Designing a minibinder for an Alicyclobacillus 3D domain-containing protein

How can a small helical protein cover exposed hydrophobic side chains while also satisfying the charges and backbone groups around them? That is the problem at this site on a 3D domain-containing protein from Alicyclobacillus, where strands bearing aromatic residues and leucines are bordered by loops carrying both charges. All structures and binding outcomes here are computed predictions, and none comes from an experiment.

Target sequence: MQKESDSSADLEPLGHFTVTAYALTVQSTGKSPGMPGFGITASGSHAHVGRTVAVDPTVIPIGSLIFIDLPGVGWRLAEDTGGAIKGHHIDLLLPSDSKALKFGIKHGVKVYTMSR

Starting binder, with three helices: DEAERYAAKFREFGEYNRENPPTDPDDSLTRYREFAKIFGVDPDDPGAMARFNAATRAIIRAAQ

The two are predicted to dock like this:
Amino acid sequence: MQKESDSSADLEPLGHFTVTAYALTVQSTGKSPGMPGFGITASGSHAHVGRTVAVDPTVIPIGSLIFIDLPGVGWRLAEDTGGAIKGHHIDLLLPSDSKALKFGIKHGVKVYTMSR
Amino acid sequence: DEAERYAAKFREFGEYNRENPPTDPDDSLTRYREFAKIFGVDPDDPGAMARFNAATRAIIRAAQ
């Protein structure tokens, strides 16, 4: 009945995810600066390091605010998709291919979202 | 305390999100900005976001 008083229930656990990383480069996206669609996410927004992640929209709907429980990551907006990003997989936007490579692959990462 | 402070803000955003359901991908950025506004953080300030992320993690741990 009084659902407004249980504020801790507003963070819904989504389970454990594999987290990889990408950058806005021809190696990661197939587009260079100046090309049509460069830096445009699946949601139509301009991609932004520190905000944008790519998701499987059947698992995490586009527009979802999610908390990725990794040091240095935290809150992100599910704005993008990718052909290889399926299931419990999140692709984190980083500033360069070098940083994406150094990030590597993180398994078993806890992820939360705002309750719907 | 701080957990109760953030809990009220999560509830406020939950109400916003229910009133403004994602029916158009173009609304995602507006929702993100409203989220940041409700929580009182500048999303372009890495220090502010780091503190907000730490506070979020603390709320998660307290709910265990």

Each mutant carries replacements in the binder and is compared with the working design, the best one so far.

How does predicted binding shift, if at all, with Ala8Gln/Phe10Ile/Phe35Met? It shifts downward, and the starting design stays. In helix 1, Phe10 lies against the target's Asp10, Leu11, Trp75 and Met114, whereas isoleucine reaches only Leu11. Met35 keeps the old partners and position 8 makes no lasting contact, so losing the broad ring at position 10 is the likeliest cause.

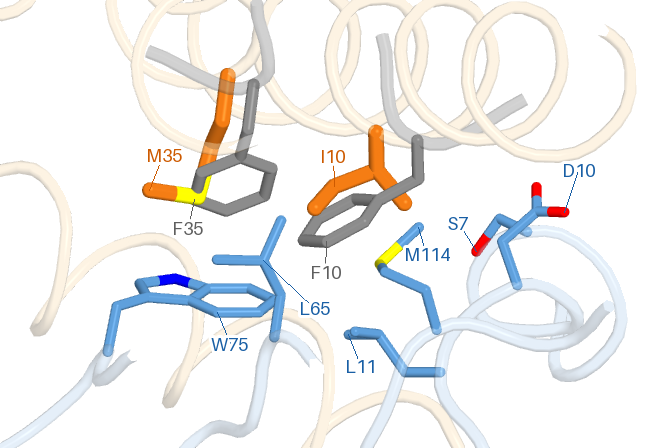
Phe10Ile and Phe35Met, with old side chains gray, new ones orange, and target residues including Leu11, Leu65, Trp75 and Met114 blue. Only one of the repeated predictions is pictured each time, with dashes for its possible hydrogen bonds; only those that persist from model to model count as bonds in the text.

What is the binding consequence of Tyr32Trp/Arg33Phe? Enhanced binding is predicted, and both replacements enter the working design. In helix 2, Trp32 keeps tyrosine's contacts with the target's Arg51, Leu65 and Leu77 and adds Trp75 and Arg76. The larger ring plausibly covers more of the strands. Position 33 has no stable target partner, though an indirect contribution is possible.

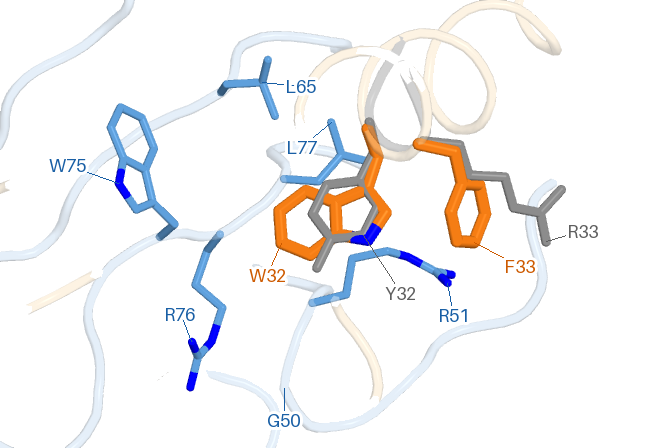
Tyr32Trp and Arg33Phe, shown with target Arg51, Leu65, Trp75, Arg76 and Leu77.

Say we build Arg57Glu/Ile60Thr/Arg61Asn into the binder: gain, loss or no real change? A predicted loss, so it is dropped. Both helix 3 arginines give up salt bridges to the target's Asp69, and Glu57 puts a negative charge beside that carboxylate. Thr60 still meets target Tyr112 but loses Phe67. Repulsion and thinner hydrophobic cover may both contribute.

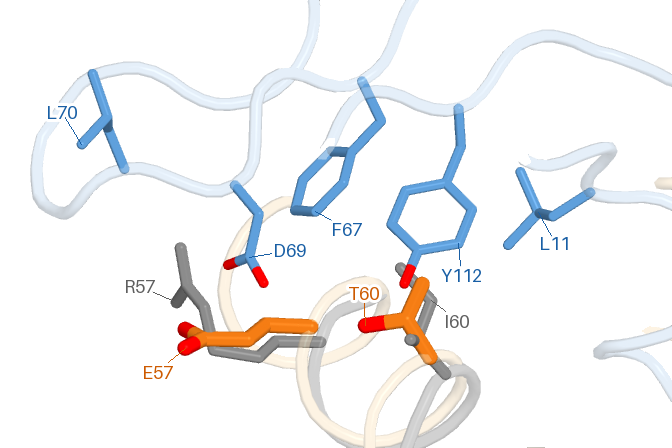
Arg57Glu and Ile60Thr near target Phe67, Asp69 and Tyr112.

Hypothetically, would Asn53Ala/Ile60Ala/Ala63Leu make binding worse or better? Far worse, by prediction. In helix 3, Asn53 hydrogen-bonds to the backbone of the target's Val73 and Trp75, which alanine's methyl group cannot do. Ala60 loses target Phe67, and the binder shifts position. Leu63 gains contact with target Ser8 and Leu11, apparently too little to compensate.

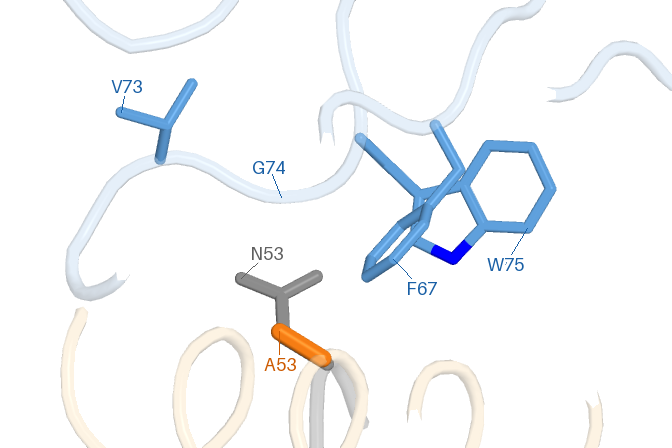
Asn53Ala beside target Phe67, Val73, Gly74 and Trp75.

Should someone ordering Phe52Met/Thr56Val/Arg57Tyr expect better or worse binding than the working design offers? Worse; predicted binding drops. Valine resembles threonine in shape but lacks its hydroxyl, and position 56 loses its hydrogen bond and packing with the target's Trp75. Tyr57 touches target Asp69 without a salt bridge and leaves Phe67. Met52 still meets Trp75, making the other replacements likelier causes.

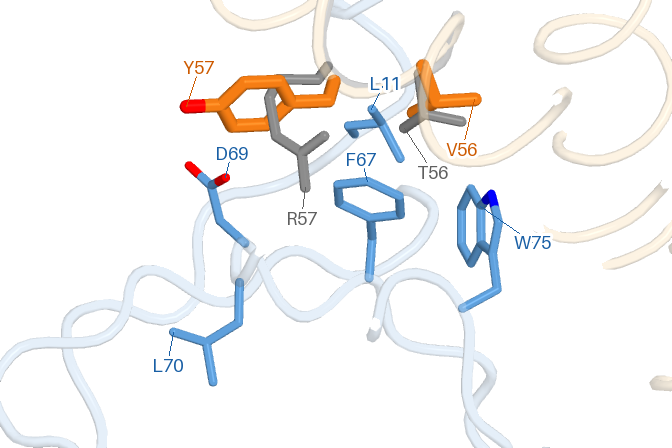
Thr56Val and Arg57Tyr with target Phe67, Asp69 and Trp75.

In the computational model, does Phe10Ala/Phe52Tyr/Asn53Ser tighten or loosen the complex? It loosens it greatly. Ala10 touches the target's Ala9 and Met114 but gives up Leu11 and Trp75. The shorter Ser53 keeps the bond to the Trp75 backbone while losing target Val73, Phe67 and Gly74. Tyr52 stays against Trp75, so the damage probably comes from shrinking the other side chains.

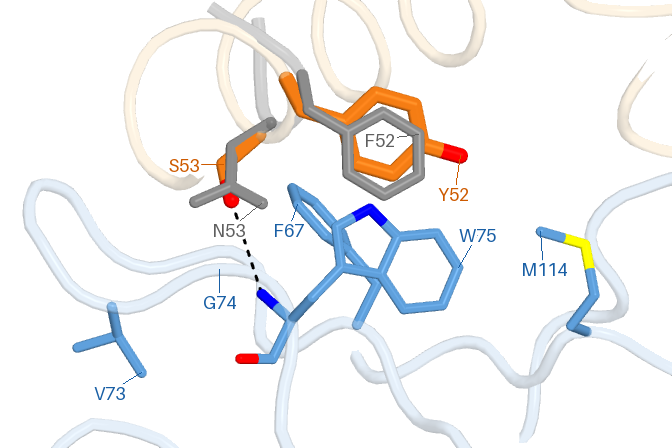
Asn53Ser and Phe52Tyr with target Phe67, Val73, Gly74 and Trp75.

Which way, if either, does Phe52Trp/Ile59Val move predicted binding? Downward. In helix 3, Trp52 meets the target's Trp75 as phenylalanine does, finding no new partner for its bulk. Ile59 rests against target Ser8, whereas valine only grazes Leu11. These modest differences do not single out a cause.

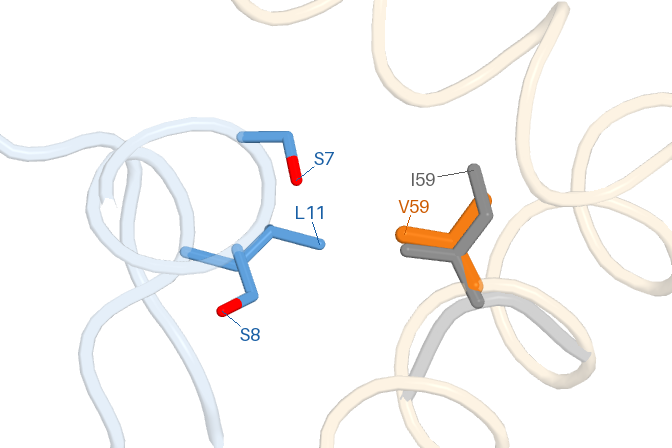
Ile59Val near target Ser7, Ser8 and Leu11.

What, in brief, does Ala7Arg/Phe52Leu/Asn53His do to binding? It enhances predicted binding, and all three replacements are carried forward. His53 preserves the hydrogen bonds to the backbone of target Val73 and Trp75 and trades packing against Phe67 for Trp75. A compact polar ring may suit this spot by doing both jobs. However, Arg7 loses alanine's contact with target Ser7 and Leu52 offers Trp75 a different shape, so the credit cannot be assigned.

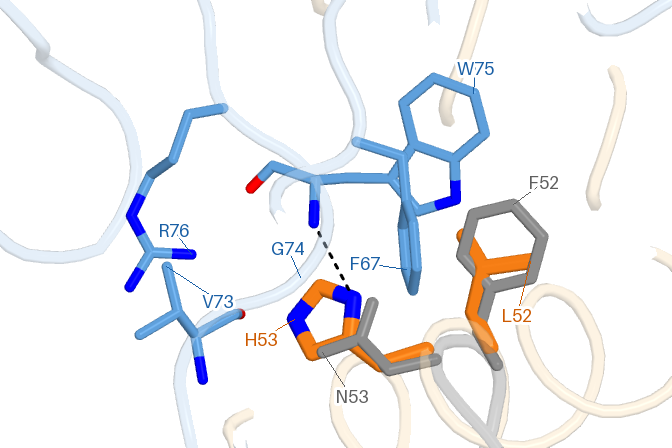
Asn53His and Phe52Leu beside target Phe67, Val73, Gly74 and Trp75.

Suppose we introduce Glu15Arg/Thr23Ser: is there a gain, a loss or little change? A loss in computed binding, so neither is kept. Position 15 in helix 1 and position 23 in a loop make no lasting target contact before or after. Elsewhere, binder Arg31 gains target Leu65 and binder Pro25 loses target Ile62. The contacts do not clearly explain this result.

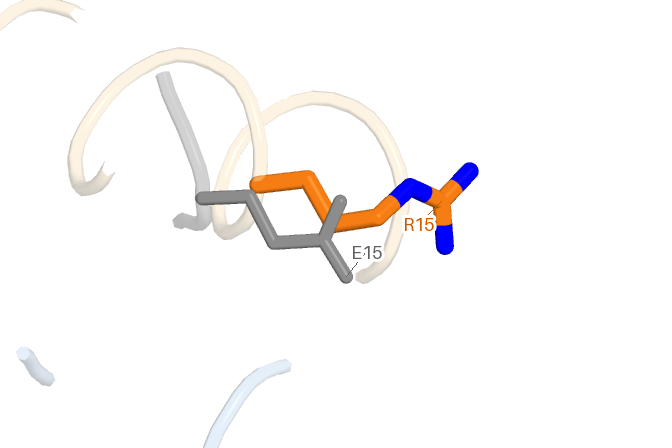
Glu15Arg, with no target residue near enough to be drawn.

Would Phe10Asn/Phe13Trp/His53Phe make this a worse binder or a better one? Far worse, according to the prediction, which cannot place it reliably on the target. New contacts are therefore unknown. Asparagine removes the ring that covers target Leu11, Trp75 and Met114, tryptophan enlarges the side chain facing Leu65 and Met114, and phenylalanine cannot form histidine's hydrogen bonds. Any of these could matter.

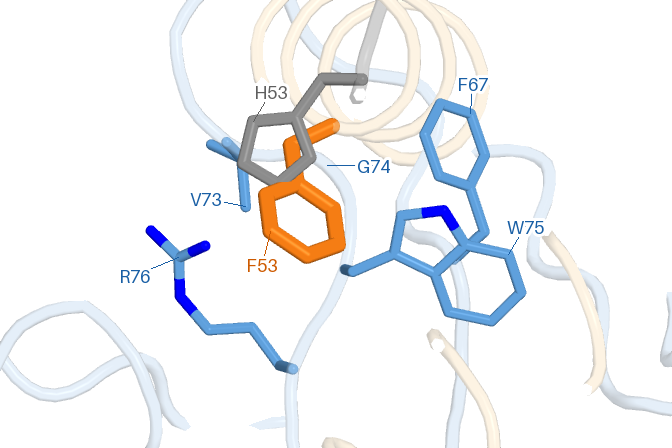
His53Phe, laid onto the working design's pose, with target Phe67, Val73, Gly74 and Trp75.

If you order Pro21Gly/Leu29Met/Arg61Gln, should you expect it to bind better or worse? Much worse; predicted binding falls sharply. Gln61 loses the salt bridge to the target's Asp69, and Met29 in helix 2 keeps target Arg51 but loses Ser45. Position 21 only brushes target Arg116 either way, though glycine may slacken a loop that proline restrains.

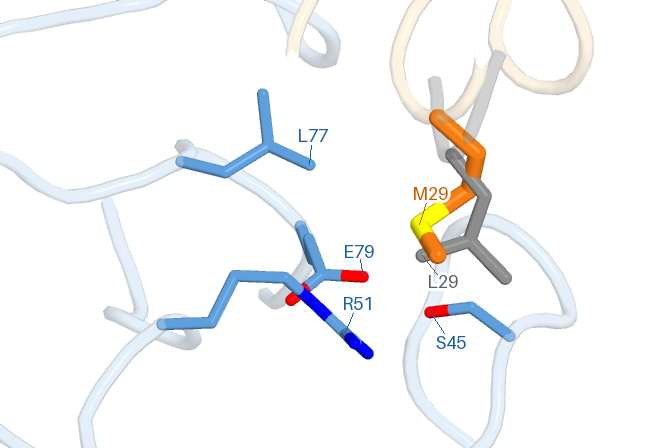
Leu29Met with target Ser45, Arg51, Leu77 and Glu79.

Does Phe13Leu/Asn17Pro/His53Tyr tighten or loosen the modelled complex? It loosens it greatly. Tyr53 reaches the target's Asp69, Leu70 and Pro71 and hydrogen-bonds to Asp69, but abandons the Val73 and Trp75 backbone. Leu13 loses target Leu65, and Pro17, lacking a backbone NH, may disrupt helix 1. A side chain with more neighbours need not mean a better design.

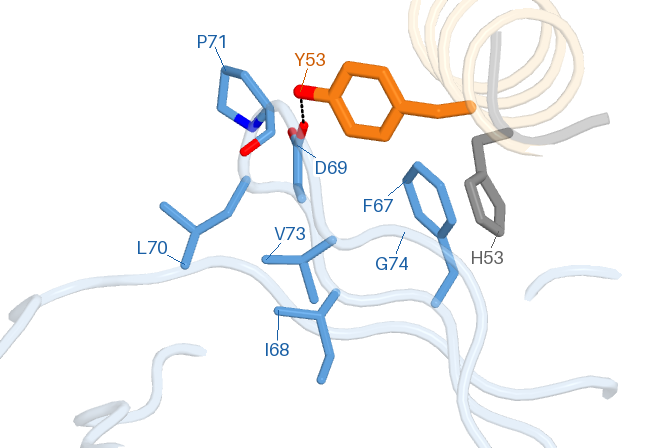
His53Tyr among target Phe67, Asp69, Leu70, Pro71 and Gly74.

How, if at all, does computed binding shift with Arg31His/Phe35Ile/Arg61Lys? It shifts far downward. In helix 2, His31 loses arginine's hydrogen bond to the backbone of target Gly63, while Ile35 retains target Leu65 and Trp75. Lys61 remains positive yet does not sustain the bridge to target Asp69, suggesting that arginine's reach and forked tip matter as well as its charge.

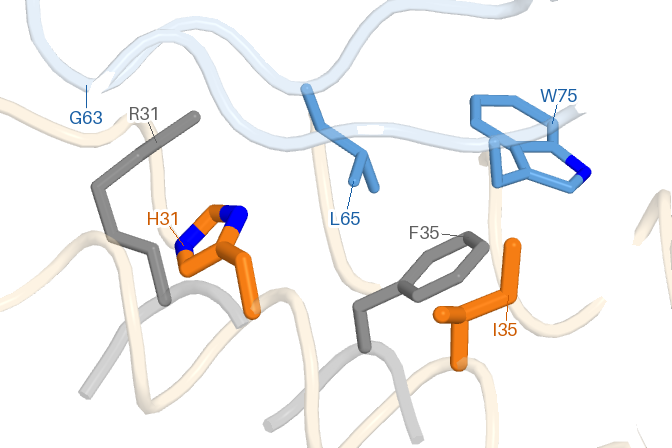
Phe35Ile and Arg31His with target Gly63, Leu65 and Trp75.

What follows for binding from Arg11Tyr/Ser28Thr/Ile60Thr? Greatly reduced binding is predicted, with no trustworthy bound arrangement to inspect. In the working design, Arg11 and Ser28 only skim the target, while Ile60 nestles against target Leu11, Phe67 and Tyr112. A smaller, polar threonine plausibly suits that hydrophobic patch poorly, though its effect is not isolated.

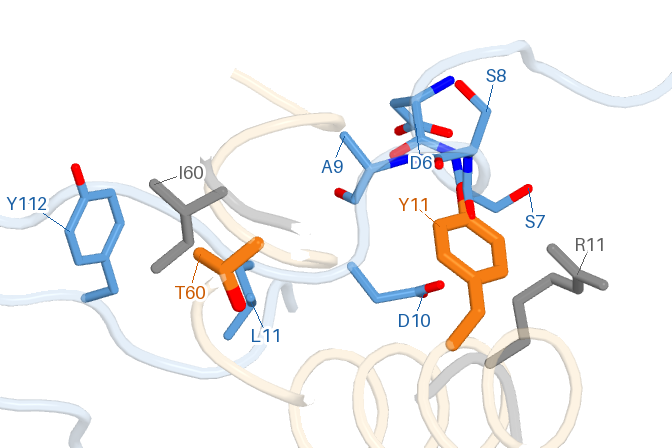
Ile60Thr and Arg11Tyr, laid onto the working design's pose, with target Ser7, Asp10, Leu11 and Tyr112.

Say the binder carries Asp27Pro/Arg31His: gain, loss or no real change? A large predicted loss, leaving the working design as it is. Loop position 27 has no stable target contact in either form. His31 again forfeits the bond to the target's Gly63 backbone, and binder Pro25 loses target Ile62. Histidine may simply be too short to stand in for arginine here.

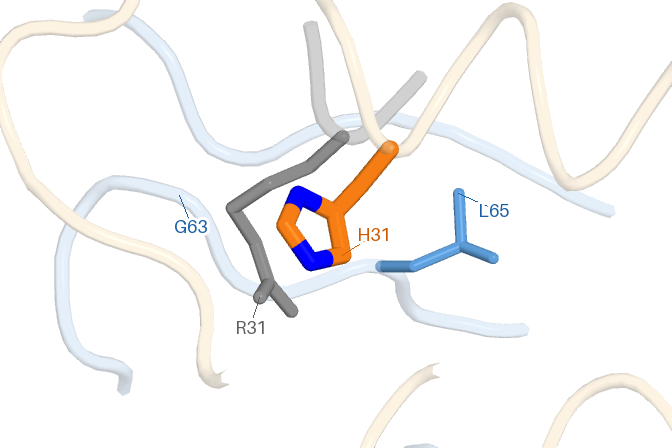
Arg31His near target Gly63 and Leu65.

Would Gly14Arg/Glu15Arg/Asp27Pro leave binding worse or better? Better, by prediction, and all three are kept. In helix 1, Gly14 hardly reaches the target, whereas Arg14 forms a salt bridge with target Asp10, lies along Met114 and Ser115, and hydrogen-bonds to the backbone of Ser115 and Arg116. Arg15 has no lasting partner and Pro27 only grazes target Ser43. Both also appear in losing mutants, so Arg14 is the probable source of the gain.

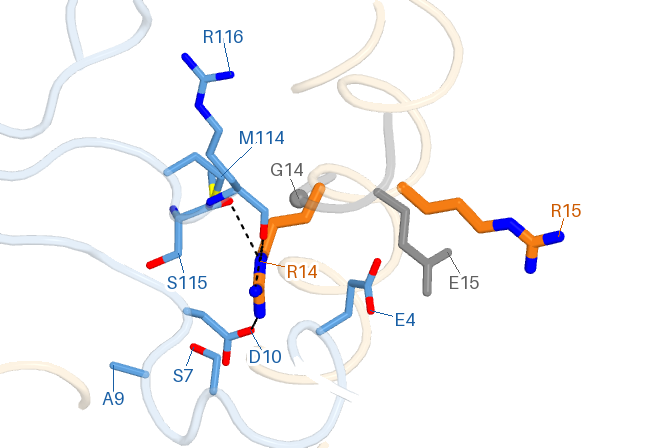
Gly14Arg and Glu15Arg with target Asp10, Met114, Ser115 and Arg116.

This last mutant is the best design overall, with a confidently modelled interface and far better predicted binding than the start. It carries Ala7Arg/Gly14Arg/Glu15Arg/Asp27Pro/Tyr32Trp/Arg33Phe/Phe52Leu/Asn53His.

Final sequence: DEAERYRAKFREFRRYNRENPPTDPDPSLTRWFEFAKIFGVDPDDPGAMARLHAATRAIIRAAQ

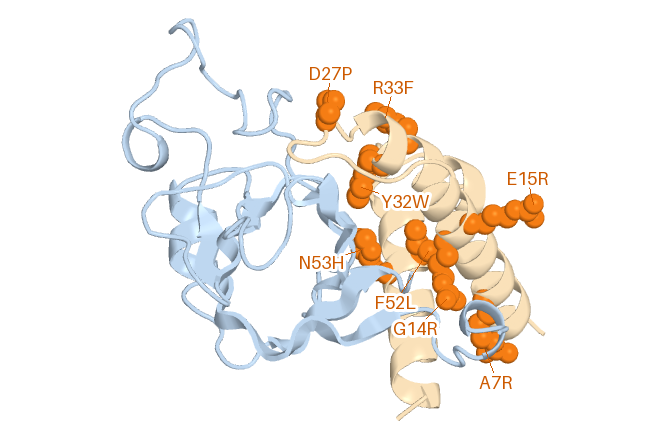
The whole final complex, with the target pale blue, the binder pale orange and side chains that differ from the start as orange spheres.

What does this target want from a binder? The predictions favor broad hydrophobic cover of its strands. Binder Phe10, Phe13, Trp32 and Phe35 spread rings over the patch around target Leu65, Trp75 and Met114, Leu52 adjoins Trp75, and Ile60 covers target Leu11, Phe67 and Tyr112.

Around that core, they favor well-placed polar groups on the binder: His53 for the target's Val73 and Trp75 backbone, the Thr56 hydroxyl for Trp75, Arg57 and Arg61 for Asp69, and Arg14 for Asp10 and the target's C-terminal backbone. Arg31 also seems worth keeping, although its bond to target Gly63 is not among the final design's main contacts.

They disfavor mutants that shrink binder positions 10 or 60, remove these arginines, put an acid beside target Asp69, or give position 53 a side chain that misses those backbone bonds. Because every mutant combines replacements, each of these preferences remains an inference.